The target is the CheW protein from Alphaproteobacteria, or possibly one domain of it: MAGAAAFLVVDVAGTGCAVPREAVREILPLPRLWRPPGVPAALAGFFNLGGGAVPVLDLAALFGLSPGADAGRPMIYRHLLLVGEEAPLALLVDRVTDLVTVAQDCVTPVAAGTALNGCVAAEIRLGERLLHGLDVARILLTEERERLDAQTRAAQDRLAEWAA

The binder is an 85-residue minibinder, and the first parent had this sequence: EPFELDEKFAEAFRALMEEVSEVRSKGPLSSKYSNEFIDLYIDILRAYERGDGPEFYDAVEKFMELMSKVRKEIRKALRRAKRKR

No binder described here was ever made or put to the test; the structures and the effects on binding are all computed. Each variant was built on the parent, meaning the best design up to that point, and took its place only if it was predicted to bind better.

The site on CheW combines strands, loops and a short helical stretch. Leu8, Ile27, Leu28, Pro29, Leu49, Ile76 and Val96 offer greasy surface. Charge comes from Arg21, Glu26, Arg95 and Asp98, while Gly50, Thr97 and Leu99 have backbone groups within reach. The binder meets this surface with two helices and the loop between them. In the first parent, helix 2 did most of the work: Ile38, Tyr41, Ile42 and Leu45 covered greasy surface, Asp39 paired with target Arg21, Arg46 with Asp98, and Glu49 with Arg95. Helix 1 added Phe13 against Ile76 and Arg24 against Glu26.

## E49A

This swap, near the end of helix 2, left predicted binding about the same, so the parent stayed. Glu49 had formed a salt bridge with target Arg95. Ala49 is too short to reach that arginine and only grazed Thr97. The pairing of charges probably brought little net benefit here, perhaps because both groups must give up water to meet.

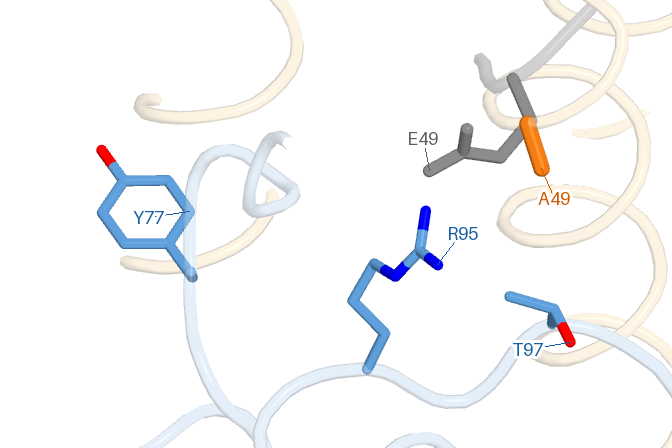
E49A in close-up, with the old side chain in gray, the new one in orange, and target residues Tyr77, Arg95 and Thr97 in blue. In every panel, a dashed line is a polar contact in that particular model; the description keeps to bonds found in a majority of the models.

## R46Y

The R46Y variant is predicted to bind worse, and the parent was kept. On helix 2, Arg46 had done two jobs: a salt bridge with target Asp98, and a side-chain hydrogen bond to the backbone of Leu99. Tyr46 still lay against Asp98 but did neither. A neutral ring cannot replace a positive charge beside an aspartate, which likely accounts for the loss.

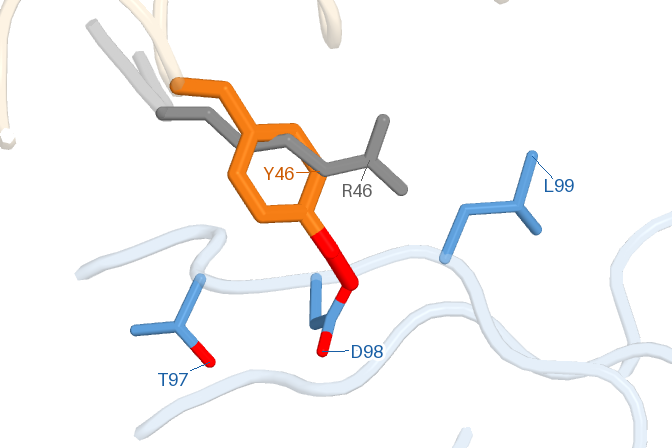
R46Y in close-up, with target residues Thr97, Asp98 and Leu99.

## S25Q, S34A and Y48F

Three swaps were made together: S25Q at the end of helix 1, and S34A and Y48F on helix 2. The modelled interaction got stronger, and this variant became the new parent.

Ser25 had no lasting contact with the target; at Gln25, the backbone hydrogen-bonded to the backbone of Gly50. Ser34 had hydrogen-bonded through its side chain to the backbone of target Arg25, and Ala34 gave that up. Position 48 moved from Ile76 to Tyr77 as tyrosine became phenylalanine.

The binder also shifted on the surface. Val20 now met Pro29, and Arg24 gained Leu49 as a neighbor along with a backbone-to-backbone hydrogen bond to Gly50. Helix 1 thus seems better engaged, which may explain the gain, but the three swaps were never separated and none can be credited alone.

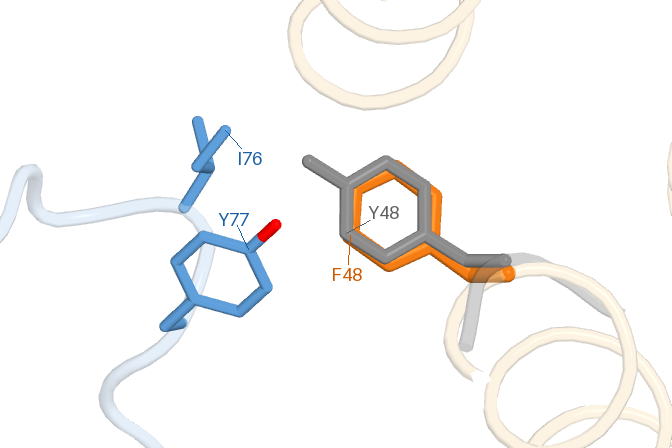
Y48F in close-up, with target residues Ile76 and Tyr77.

## I38L

Predicted binding was weaker with this swap on helix 2, and the parent did not change. Ile38 lay against target Arg21, Glu26 and Ile27, and Leu38 touched the same three. Elsewhere, Asp39 gained a salt bridge with Arg21, while Leu29 in the loop lost its contact with Glu26. The contacts do not clearly explain the result. Isoleucine and leucine are equally large but branch at different points, so the fit may simply be less good.

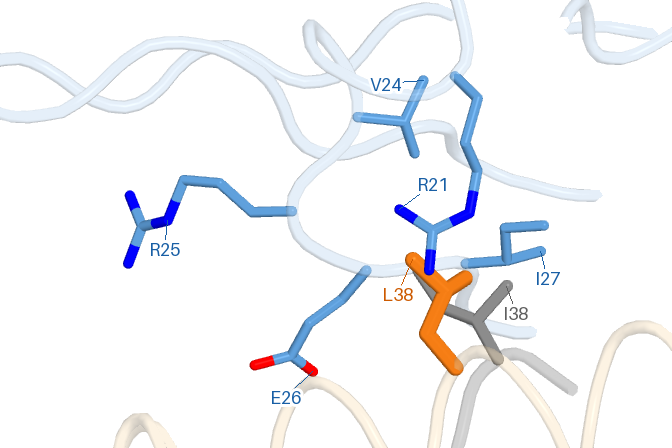
I38L in close-up, with target residues Arg21, Val24, Arg25, Glu26 and Ile27.

## R24T

Replacing Arg24, near the end of helix 1, with threonine made next to no difference to predicted binding, and the parent stayed. The arginine had a salt bridge with target Glu26, lay over Leu28 and Leu49, and shared a backbone-to-backbone hydrogen bond with Gly50. Thr24 kept only Leu28.

Nearby residues took up some of the slack: Gln25 reached Pro31, Pro28 met Leu49, and the backbone of Leu29 hydrogen-bonded to Glu26. Arg46, however, lost its hydrogen bond to the backbone of Leu99. The new contacts may roughly have paid for the lost ones.

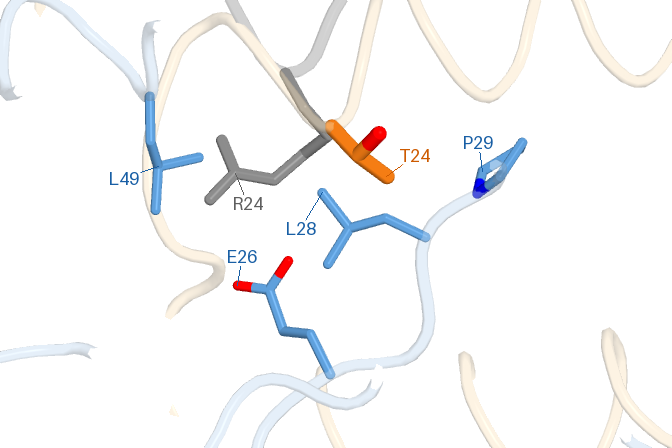
R24T in close-up, with target residues Glu26, Leu28, Pro29 and Leu49.

## E49Q

Here position 49 was changed to glutamine, and the variant is predicted to bind better; it became the parent. Glu49 had again been paired with target Arg95. Gln49 dropped that salt bridge, lay against Thr97 and hydrogen-bonded through its side chain to the backbone of Thr97. A neutral, polar side chain probably suits this strand backbone better than a charged one. That agrees with E49A, where removing the charge had cost nothing noticeable.

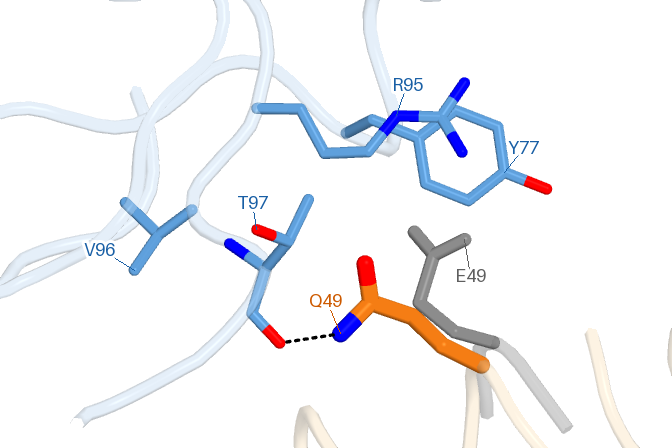
E49Q in close-up, with target residues Tyr77, Arg95, Val96 and Thr97.

## R24H

Histidine at position 24 is predicted to bind far worse, so the parent was retained. His24 still covered target Leu28 and Leu49, but it had a hydrogen bond to Glu26 where Arg24 had a salt bridge, and the backbone bond to Gly50 was gone. Gln25 also lost Asn48, and Phe37 lost Leu28. In return, Arg14 and Met17 met Tyr77, and Pro28 met Leu49.

Weaker pairing with Glu26 may contribute, but it cannot be the whole story, because threonine had no charge either and came out about level. The contacts leave the size of the drop unexplained.

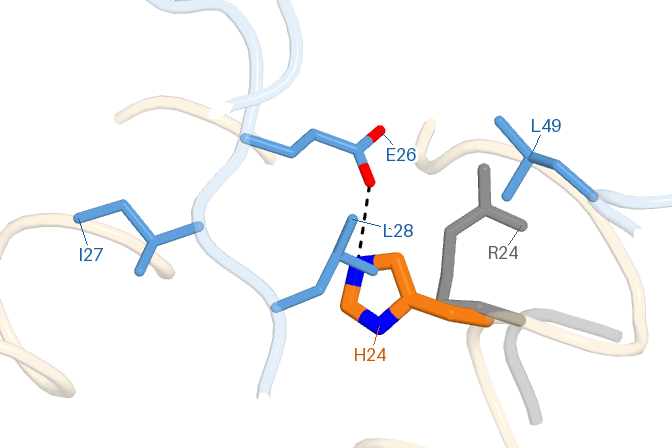
R24H in close-up, with target residues Glu26, Ile27, Leu28 and Leu49.

## F13L, L29F and L45F

This variant combined F13L on helix 1, L29F in the loop and L45F on helix 2. Its predicted binding was far weaker, and the parent stayed. In the parent, Phe13 sat loosely near target Ile76 and His79, Leu29 lay against Glu26, and Leu45 against Val96. The variant's placement on the target was too uncertain for its new contacts to be read. Two of the swaps put a bulky ring where a leucine had been, and crowding is a reasonable suspicion, but the trio cannot be untangled from this result.

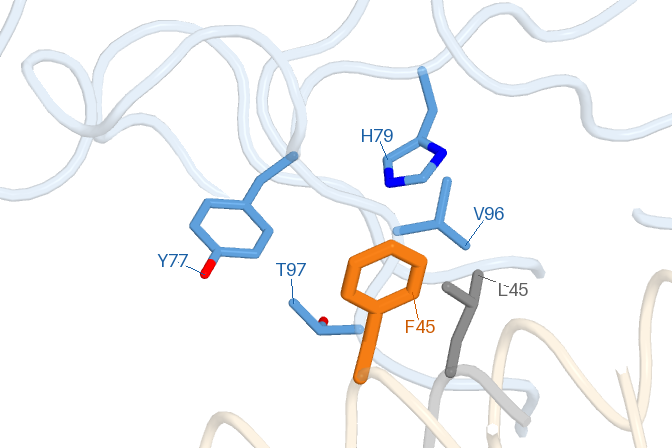
L45F in close-up, with target residues Tyr77, His79, Val96 and Thr97.

## G27P

With proline at position 27, in the loop between the helices, the modelled interaction got much weaker; the parent was kept. Gly27 had made only slight contact with target Gly50, and Pro27 had no lasting contact at all. The larger change was in the pose. Met17 and Val20 lost Pro29, and Arg14 left Ile76 for Pro31, while Ala10 moved onto Pro29 and Phe13 onto Leu28. Proline is far more rigid than glycine, so the loop may no longer have held helix 1 in its former place.

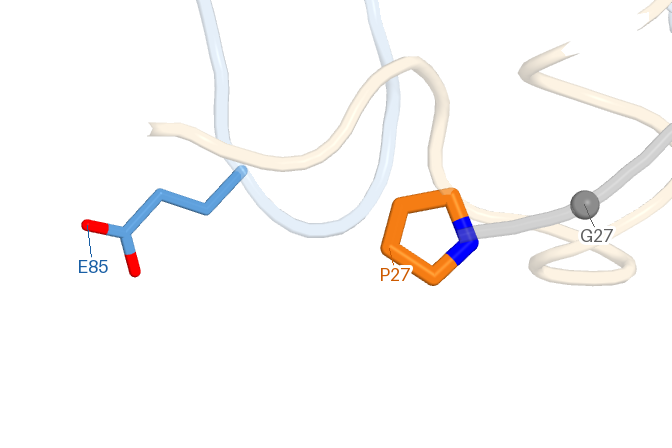
G27P in close-up, with the old binder laid onto the new pose and target residue Glu85 drawn.

## F13M

Swapping Phe13 on helix 1 for methionine is predicted to strengthen binding, and this variant became the parent. Phe13 had only skimmed target Ile76 and His79, whereas Met13 settled against Ile76. Phe48 now met Ile76 too, and the side chain of Gln49 hydrogen-bonded to the backbone of Val96. A slimmer, more flexible side chain probably fits beside Ile76 more easily than a stiff ring.

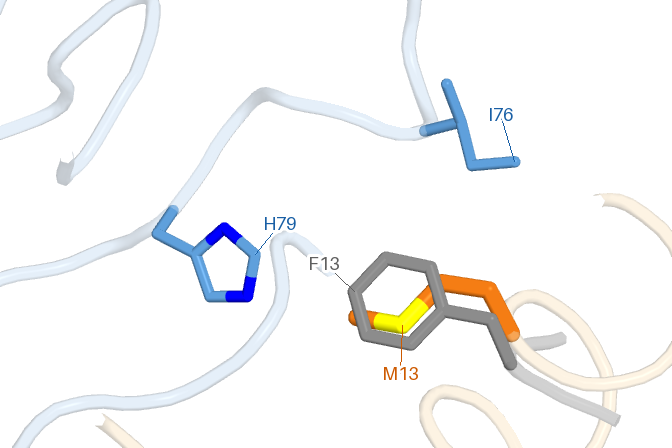
F13M in close-up, with target residues Ile76 and His79.

## R24H, now alongside Met13

The same histidine swap was made on the new parent, and once more it is predicted to bind far worse, leaving the parent in place. This time His24 kept the backbone bond to target Gly50, as well as Leu28 and Leu49; only the salt bridge with Glu26 had given way to a hydrogen bond. Losing the Gly50 bond is therefore not needed for the drop.

Farther away, Met13 lost Ile76, Ile38 lost Arg21 and Gln49 lost Thr97, though Asn35, through its backbone, and Asp39 both gained bonds to Arg21. Histidine seems a poor stand-in for arginine here, for reasons the contacts only partly show.

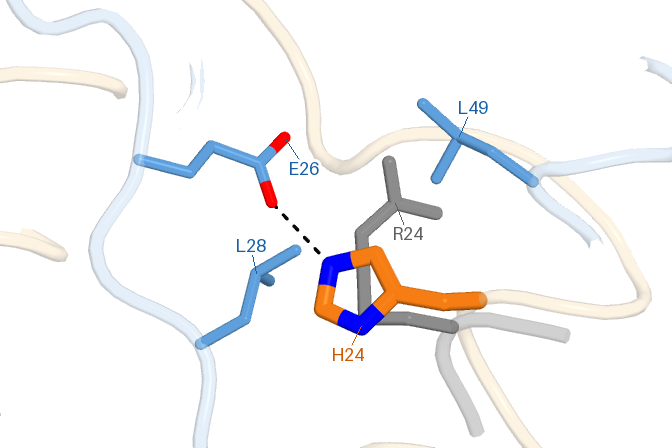
R24H in close-up on the parent carrying Met13, with target residues Glu26, Leu28 and Leu49.

## S21I, G27P and I38L

S21I on helix 1, G27P in the loop and I38L on helix 2 were made together. The variant is predicted to bind worse, and the parent stayed. Ile21 did sit more firmly on target Pro29 and Pro31 than Ser21 had. Pro27 stayed at the fringe of Gly50, and Leu38 kept Arg21, Glu26 and Ile27.

Asp39 gained a salt bridge with Arg21, but Gln25 lost its backbone bond to Gly50, Leu29 lost Glu26, and Arg46 lost the backbone of Leu99. Extra greasy contact at position 21 evidently did not make up for the rest. G27P and I38L had each weakened predicted binding alone, though their shares here are unknown.

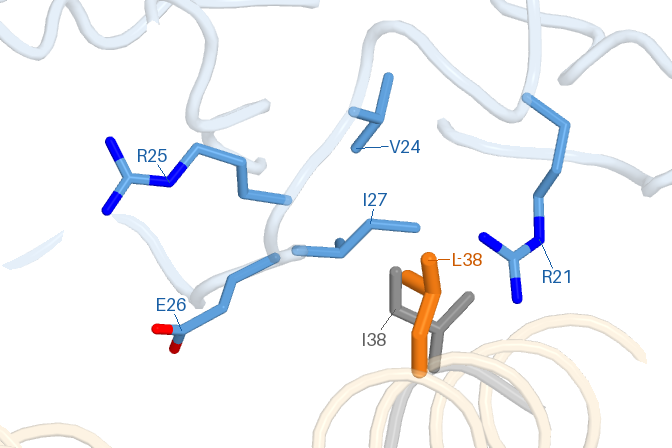
I38L in close-up from the variant with S21I and G27P, with target residues Arg21, Val24, Arg25, Glu26 and Ile27.

## M17Q

Predicted binding hardly moved with this swap in helix 1, and the parent was kept. Met17 lay against target Pro29 and Ile76. Gln17 did the same and added a side-chain hydrogen bond to the backbone of Ile76, while Gln49 lost its bond to the backbone of Val96. One bond gained and one lost may explain the even result.

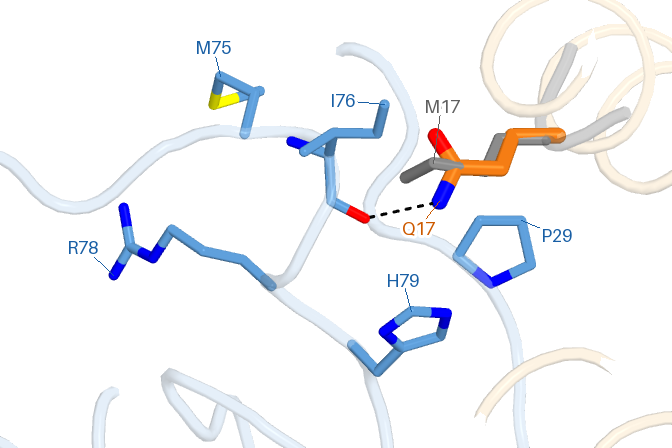
M17Q in close-up, with target residues Pro29, Met75, Ile76, Arg78 and His79.

## V20I, S21I and R24H

All three swaps fall on helix 1, and together they gave weaker predicted binding, so the parent stayed. Ile20 held Pro29 as Val20 had, Ile21 pressed on Pro29 and Pro31, and His24 again had a hydrogen bond to target Glu26 in place of the salt bridge. Pro28 gained Leu49, the backbone of Leu29 bonded to Glu26, and Ile42 met Asp98; Gln25 lost Asn48. The outcome is in keeping with the two R24H variants, but the individual effects cannot be separated.

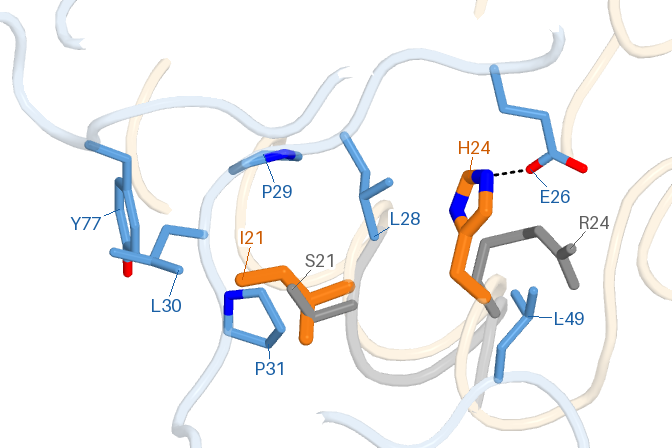
R24H and S21I in close-up, with target residues Glu26, Leu28, Pro29, Leu30, Pro31, Leu49 and Tyr77.

## L45F

On its own, L45F is predicted to bind far worse, and the parent was unchanged. Leu45, on helix 2, had covered target His79 and Val96; Phe45 kept His79 but lost Val96. Arg14 also lost Ile76, Leu29 lost Glu26, and Gln25 lost its backbone bond to Gly50, while Ile42 gained Asp98. The larger ring is probably too big for the space leucine filled.

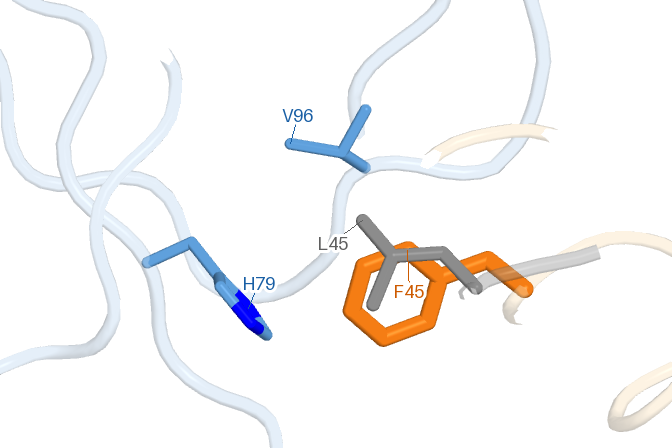
L45F in close-up, with target residues His79 and Val96.

## The final design

The best design is the F13M variant, which carries F13M, S25Q, S34A, Y48F and E49Q. It is predicted to bind far better than the first parent: EPFELDEKFAEAMRALMEEVSEVRQKGPLSSKYANEFIDLYIDILRAFQRGDGPEFYDAVEKFMELMSKVRKEIRKALRRAKRKR

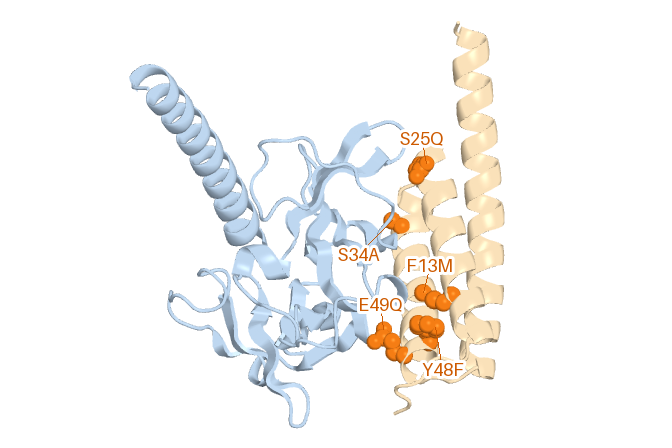
The whole final complex, with the target in pale blue, the binder in pale orange, and the side chains that differ from the start shown as orange spheres.

## What this target wants from a binder

The predictions favor a snug, greasy core on helix 2. Position 45 calls for leucine against target His79 and Val96, since phenylalanine did badly there alone and in combination. Position 38 favors isoleucine over leucine, and Tyr41 and Ile42 complete the patch, though neither was varied.

At the edge of that core, position 46 wants arginine for Asp98 and the backbone of Leu99. Position 49 wants a neutral, polar side chain such as glutamine for the strand backbone around Thr97; the salt bridge to Arg95 looks dispensable.

On helix 1, methionine at position 13 suits Ile76 better than phenylalanine, and position 17 accepts methionine or glutamine. Position 24 can hold arginine or, it seems, threonine, but histidine is best avoided. Between the helices, glycine at position 27 looks worth keeping, because proline was costly alone and was also present in a weaker combination.

Some points remain open. Gln25, Ala34 and Phe48 arrived together, so their separate worth is unknown. Isoleucine at positions 20 and 21 was tried only alongside other swaps, so it has had no clear verdict.